E8 is the only acidic residue at this site on the target, and lysines surround it: K6 and K86 on the strands, K39, K42, K43 and K49 on the helices. Among those charges lies a greasy groove formed by F9, I13, I17, V41 and V45. The target is a plasmid stabilization protein from unclassified Flavobacteriales, and the chain shown may be a single domain of it.

Target sequence: MKYNFKLEFNPQIHTDIQHQVDYYKKETKSHVLGKRFAKTVKKEVLRLKKYALQYEVKYDDIRCLPIPKFPFRAHYSVNEKNNTVKVEAIISTSQSPDKWVKK

The binder is an 83-residue minibinder. Its helices 2, 3 and 4 and its C-terminal tail face the site.

Starting design, the first current lead: SLSDKEIKKKYLEFKKSLKKVVKTSSDPEPQKSVVISFLSDNQEVAVEYKDEILKLIKKEIKDPKTKIYLIANVEFQGIPVDD

Every structure and every outcome below is computed; nothing here has been measured.

## Candidate 1: K32A, E75L, F76E

Consider the mutations K to A at position 32, E to L at 75 and F to E at 76. Relative to the current lead, the predicted affinity is far lower, so the lead stays. In the lead, binder K32 on helix 2 forms a salt bridge with target E8. On helix 4, E75 rests against H14, and F76 fills the groove between F9, I13, I17, V41, K42 and V45. The variant has no reliable modelled pose, so its new contacts can't be read. A likely factor is the charged glutamate replacing an aromatic ring in a greasy groove, though three changes arrive together.

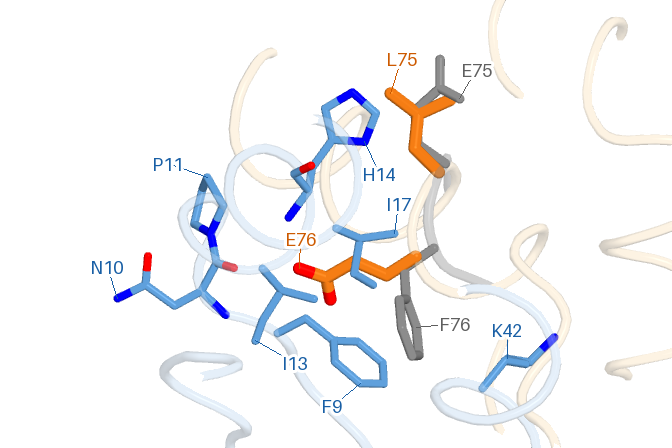
Close-up of F76E and E75L laid onto the earlier design's pose, with the old side chains gray, the new ones orange and target residues including F9, I13, H14 and I17 blue. Here and below, any dashes link polar atoms that lie close in one sampled model; a bond that most other predictions lack is treated as absent in the text.

## Candidate 2: K5E, K9E, F76M

Given K to E at positions 5 and 9 and F to M at 76, the variant is expected to fall far short of the current lead in binding the target. The lead is kept. K5 and K9 sit on helix 1 with no steady target contact. F76 is the groove-filling residue, and the prediction gives no trustworthy placement for its replacement. Methionine is still hydrophobic but not aromatic, so losing the ring may matter. The two charge reversals on helix 1 could contribute as well.

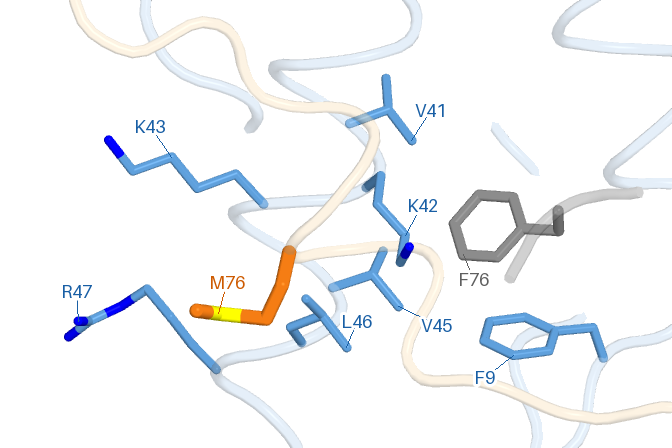
Close-up of F76M laid onto the earlier design's pose, near target F9, V41, K42 and V45.

## Candidate 3: Y69W, E75Q

Against the target, Y to W at position 69 with E to Q at 75 makes for a worse binder, by prediction, and the lead doesn't change. Both positions are on helix 4. Y69 starts with a hydrogen bond to target E8 and contact with E8 and P11; W69 keeps the contact but loses the hydrogen bond. Q75 stays against H14 and adds a hydrogen bond to it. The lost bond to E8 may outweigh the one gained at H14, but the larger tryptophan is a second possible cause.

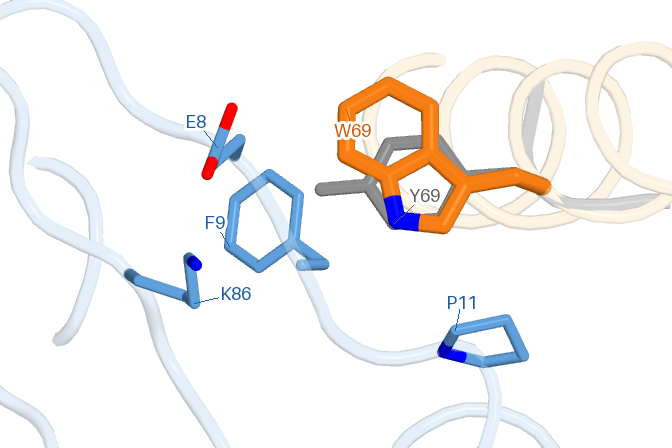
Close-up of Y69W, with target E8, F9, P11 and K86.

## Candidate 4: Y69Q, F76V

Predicted binding after Y to Q at position 69 and F to V at 76 is much worse than that of the current lead, which stays in place. Y69 bonds to E8 and covers P11, while F76 occupies the groove. Neither replacement can be placed with any confidence. Valine is hydrophobic but much smaller than phenylalanine, so it probably leaves part of the groove unfilled. How much of the loss belongs to Q69 remains open.

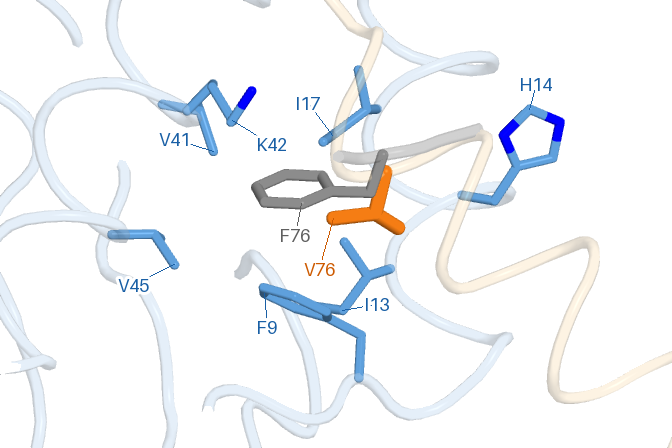
Close-up of F76V laid onto the earlier design's pose, near target F9, I13, I17, V41 and V45.

## Candidate 5: S37D, I79S

With S to D at position 37 and I to S at 79 introduced, the predicted affinity for the target falls sharply. The lead stands. S37, on helix 2, has only a slight contact with target K6, and D37 turns this into a salt bridge. I79, in the tail, covers A38, K39 and K42 and makes a backbone hydrogen bond to K42; S79 keeps little more than a brush with K42. The binder also shifts, and Q43 loses K42 and L46 while E75 loses H14. Serine is probably too small and polar to replace isoleucine's cover, and the new salt bridge doesn't make up for the losses.

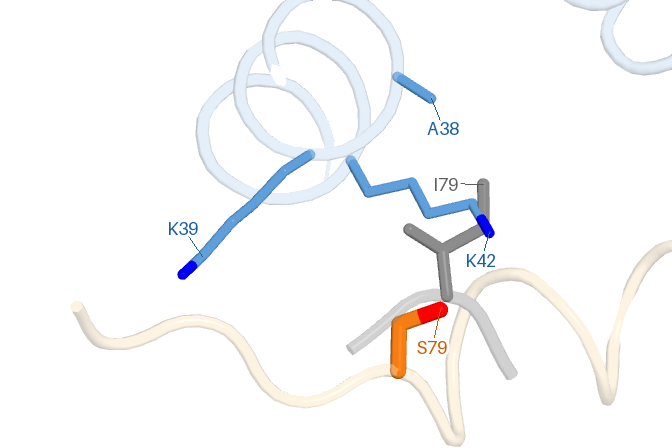
Close-up of I79S, with target A38, K39 and K42.

## Candidate 6: I36F, S37D, E75P

It would seem that I to F at position 36, S to D at 37 and E to P at 75 leave predicted affinity for the target far lower. Nothing is carried forward. I36 on helix 2 lies against E8, S37 grazes K6, and E75 on helix 4 sits against H14. The model doesn't settle on a pose, so any salt bridge from D37 can't be confirmed here. Proline is a poor fit within a helix, which makes E75P a plausible culprit, but the trial can't separate it from the other two.

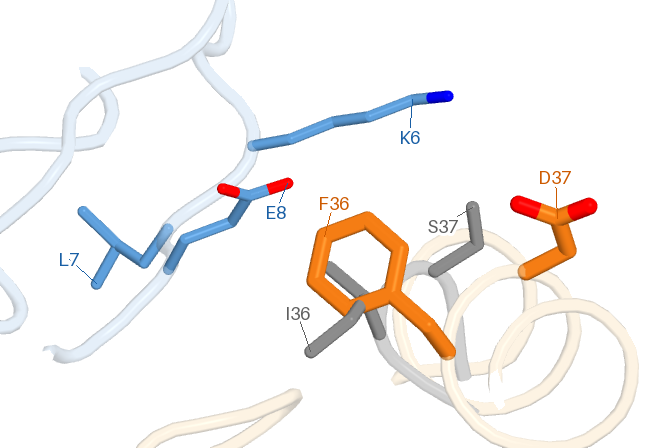
Close-up of I36F and S37D, with target K6, L7 and E8.

## Candidate 7: V34F, Q43D, I71L

Consider V to F at position 34, Q to D at 43 and I to L at 71. Relative to the current lead, the predicted affinity is raised, and this candidate becomes the new lead. F34 on helix 2 and L71 on helix 4 have no steady target contact, and neither did the residues they replace. Q43, on helix 3, has a hydrogen bond to target K42 and touches L46; D43 gives up L46 and forms a salt bridge with K42. A negative charge facing a lysine is a reasonable explanation, although the two mutations away from the interface may also help.

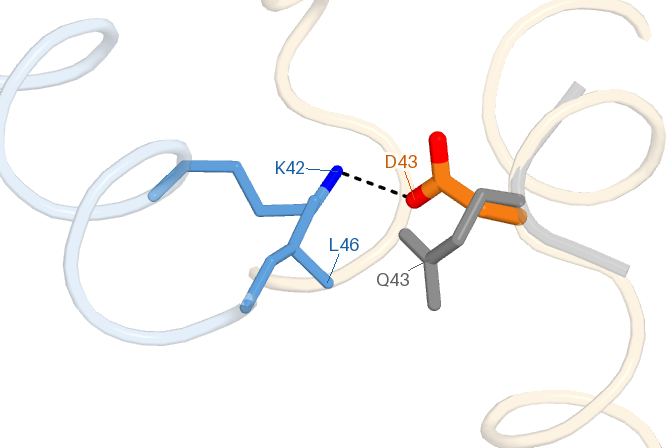
Close-up of Q43D, with target K42 and L46.

## Candidate 8: N73I, I79E

Given N to I at position 73 and E in place of I79, the variant is expected to fall far short of the current lead in binding the target. It is set aside. N73, on helix 4, lies on F9, and its side chain hydrogen-bonds to F9's backbone. I79 now covers A38 and K42 and keeps its backbone bond to K42. No dependable pose emerges for the variant. Isoleucine's side chain can't hydrogen-bond, so the link to F9 is probably lost. Glutamate's charge might have been expected to suit the nearby lysines, yet it brings no visible rescue.

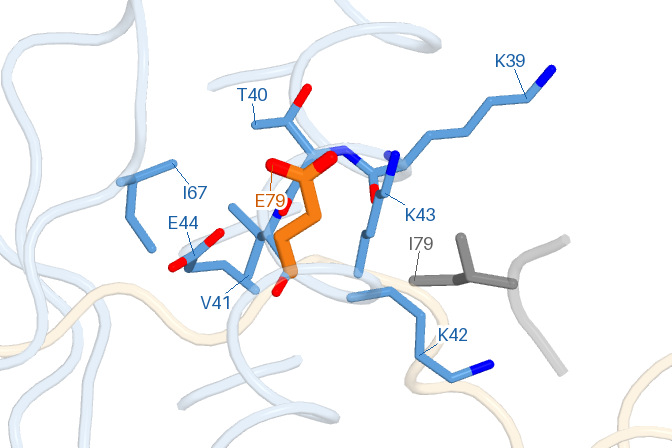
Close-up of I79E laid onto the earlier design's pose, near target K39, K42 and K43.

## Candidate 9: E75T, F76Q

Against the target, E to T at position 75 with F to Q at 76 makes for a much worse binder, as modelled, and the lead is unchanged. E75 sits beside H14, and F76 is buried among F9, I13, I17, V41, K42 and V45. The prediction is too uncertain to show what T75 and Q76 touch. Glutamine is polar and not aromatic, so it is likely a poor match for the groove even without a charge.

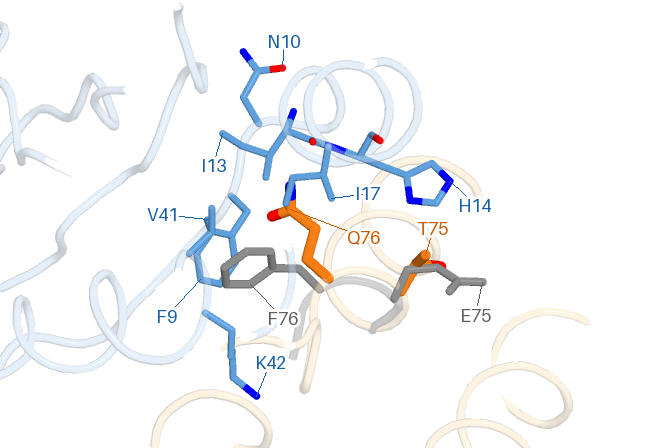
Close-up of F76Q and E75T laid onto the earlier design's pose, near target F9, I13, H14 and I17.

## Candidate 10: S40V, E75F, V81R

Predicted binding after S to V at position 40, E to F at 75 and V to R at 81 is far worse than that of the current lead, which remains. S40 on helix 2 touches K6, its side chain hydrogen-bonds to L7's backbone, and its own backbone bonds to K49. E75 is against H14, and V81 in the tail lies along K42 and K43. None of the new contacts can be assigned. Arginine adds positive charge beside two lysines, so repulsion is one probable cost among three changes.

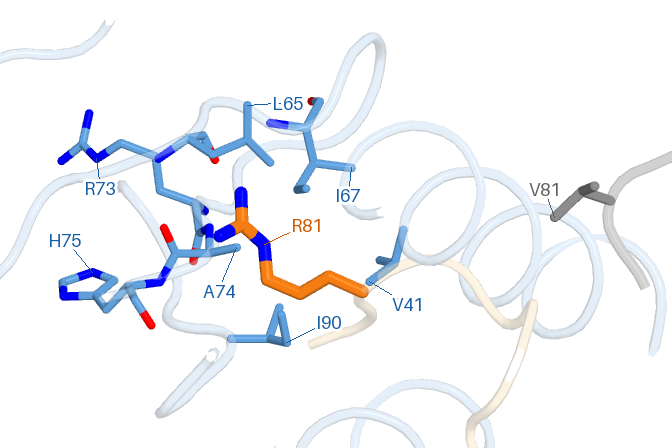
Close-up of V81R laid onto the earlier design's pose, with target residues including V41, L65, I67 and R73.

## Candidate 11: S37D, Q77D, I79W

With S to D at position 37, Q to D at 77 and I to W at 79 introduced, the predicted affinity for the target drops by a large margin. The lead holds. S37 has its light contact with K6. Q77, on helix 4, touches F9 and makes a backbone hydrogen bond to K42, and I79 covers A38 and K42. The modelled complex is too unsure to interpret. Tryptophan is much bulkier than isoleucine and may not fit the same space, but D37 and D77 are untested apart from it.

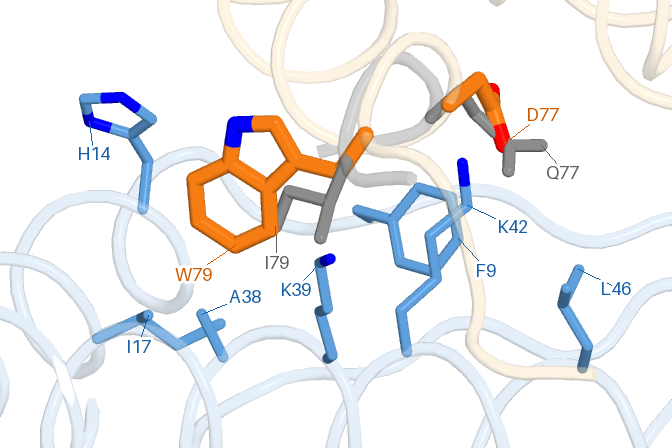
Close-up of I79W and Q77D, with target F9, A38, K39 and K42.

## Candidate 12: V81T, D82N

It would seem that V to T at position 81 and D to N at 82 leave predicted affinity for the target higher. This candidate is the new current lead, built on the previous one. T81 touches K42 and K43 just as V81 did, and position 82 has no steady contact either way. Elsewhere, binder Y69 now also reaches target K86. Threonine is close to valine in size but more polar, which may suit a lysine-lined edge. The contacts alone don't settle which mutation matters.

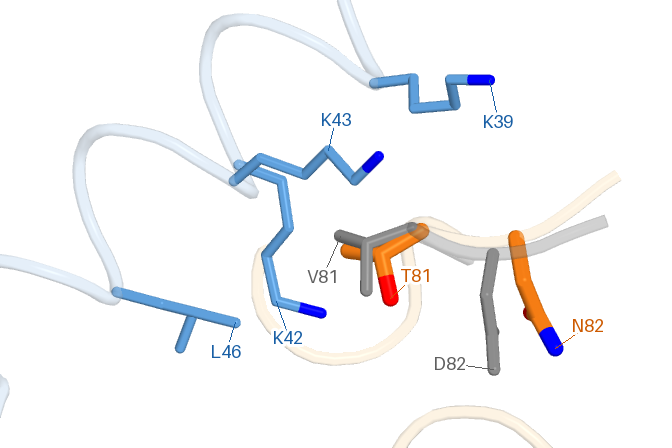
Close-up of V81T and D82N, with target K39, K42, K43 and L46.

## Candidate 13: S25T, S26G, I68D

Consider S to T at position 25, S to G at 26 and I to D at 68. Relative to the current lead, the predicted affinity is neither raised nor lowered to any clear degree, and the lead is kept. The first two positions are in a loop and the third is on helix 4. None has a steady target contact before or after, which probably explains the flat result.

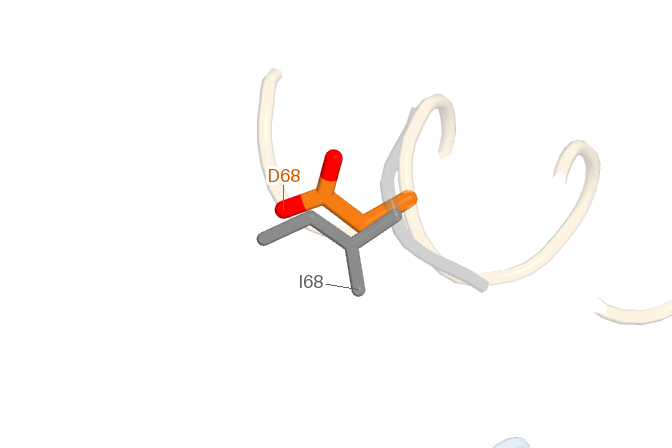
Close-up of I68D, where no target residue is close enough to be drawn.

## Candidate 14: S40N, Y69F, D83P

Given S to N at position 40, Y to F at 69 and D to P at 83, the variant is expected to roughly equal the current lead in binding the target. It doesn't replace the lead. N40 keeps both hydrogen bonds of S40 and touches L7 and K49 as well as K6. F69 still lies on E8 but loses the hydrogen bond there, along with P11 and K86. P83 loses D83's salt bridge with K39. Meanwhile S37 gains a hydrogen bond to K6, and I68 reaches P11. The larger asparagine may offset losses elsewhere, so the level result doesn't show that each change is neutral.

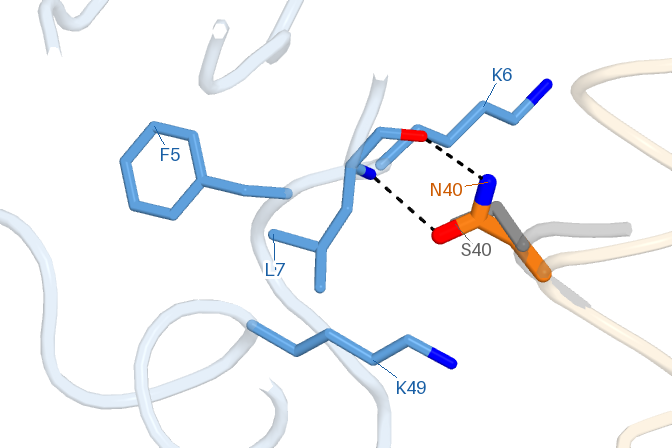
Close-up of S40N, with target F5, K6, L7 and K49.

## Candidate 15: I68V, T81V

Against the target, I to V at position 68 with T to V at 81 makes for a worse binder, again by prediction, and the lead stays. V68 only grazes P11. V81 keeps the contacts of T81 with K42 and K43, but Y69 loses K86. Since valine is less polar than threonine, this agrees with candidate 12, where the reverse change accompanies a gain. Each time another mutation is present, so the agreement is suggestive only.

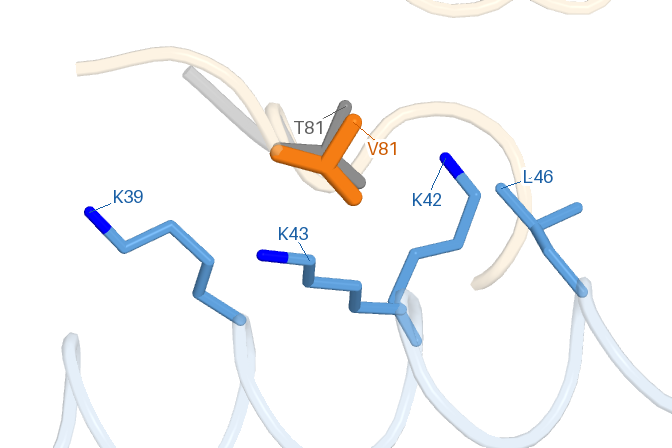
Close-up of T81V, with target K39, K42, K43 and L46.

## Candidate 16: S33D, D83F

Predicted binding after S to D at position 33 and D to F at 83 is worse than that of the current lead, which is retained. Position 33, on helix 2, has no steady target contact in either form. D83, in the tail, has a salt bridge with K39; F83 merely lies against that lysine. I79 and P80 also move onto K39, while T81 loses K43. The extra contact doesn't seem to repay the lost charge pairing, though S33D can't be ruled out as a contributor.

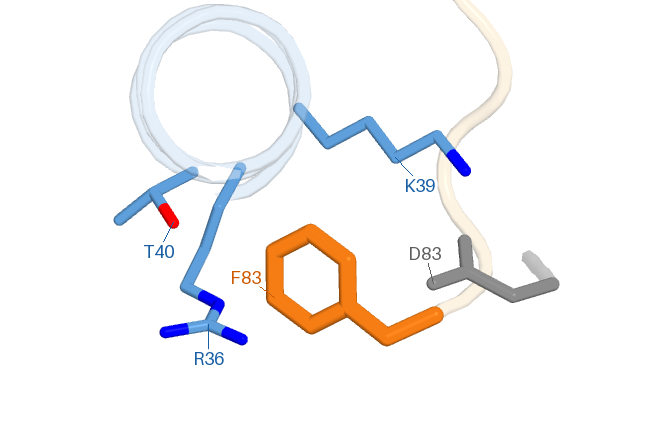
Close-up of D83F, with target R36, K39 and T40.

## The final lead

Candidate 12 is the best design overall. It carries V34F, Q43D, I71L, V81T and D82N, and its predicted binding is far better than that of the starting design.

Final sequence: SLSDKEIKKKYLEFKKSLKKVVKTSSDPEPQKSFVISFLSDNDEVAVEYKDEILKLIKKEIKDPKTKIYLLANVEFQGIPTND

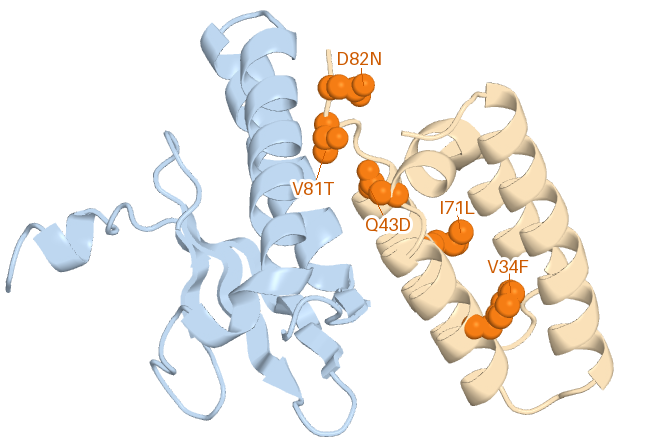
The whole final complex, with the target pale blue, the binder pale orange and the side chains that differ from the start shown as orange spheres.

## What this target wants from a binder

The predictions favor a large aromatic side chain at binder position 76, set in the groove of F9, I13, I17, V41 and V45. Glutamate, glutamine, methionine and valine there all come with large losses, though always beside other mutations. Position 79 favors isoleucine over A38 and K42; serine, glutamate and tryptophan all appear in much weaker candidates.

Around the groove, charge and polarity count. Acids look useful at 43, facing K42, and at 83, facing K39, although proline at 83 is tolerated in one mixed candidate. K32 pairs with E8, and its only replacement, alanine, falls in a poor combination. An acid facing a lysine isn't enough by itself: D37 gains K6 and still sits in a losing design.

Position 40 favors a small polar side chain that can reach L7's backbone, with serine or asparagine both workable. N73 does a similar job at F9. At 69, tyrosine is the safest choice and phenylalanine may pass, while tryptophan and glutamine accompany losses. Threonine looks preferable to valine at 81, and arginine beside K42 and K43 is best avoided. Position 75 remains unresolved, because every replacement for glutamate is tested alongside another change.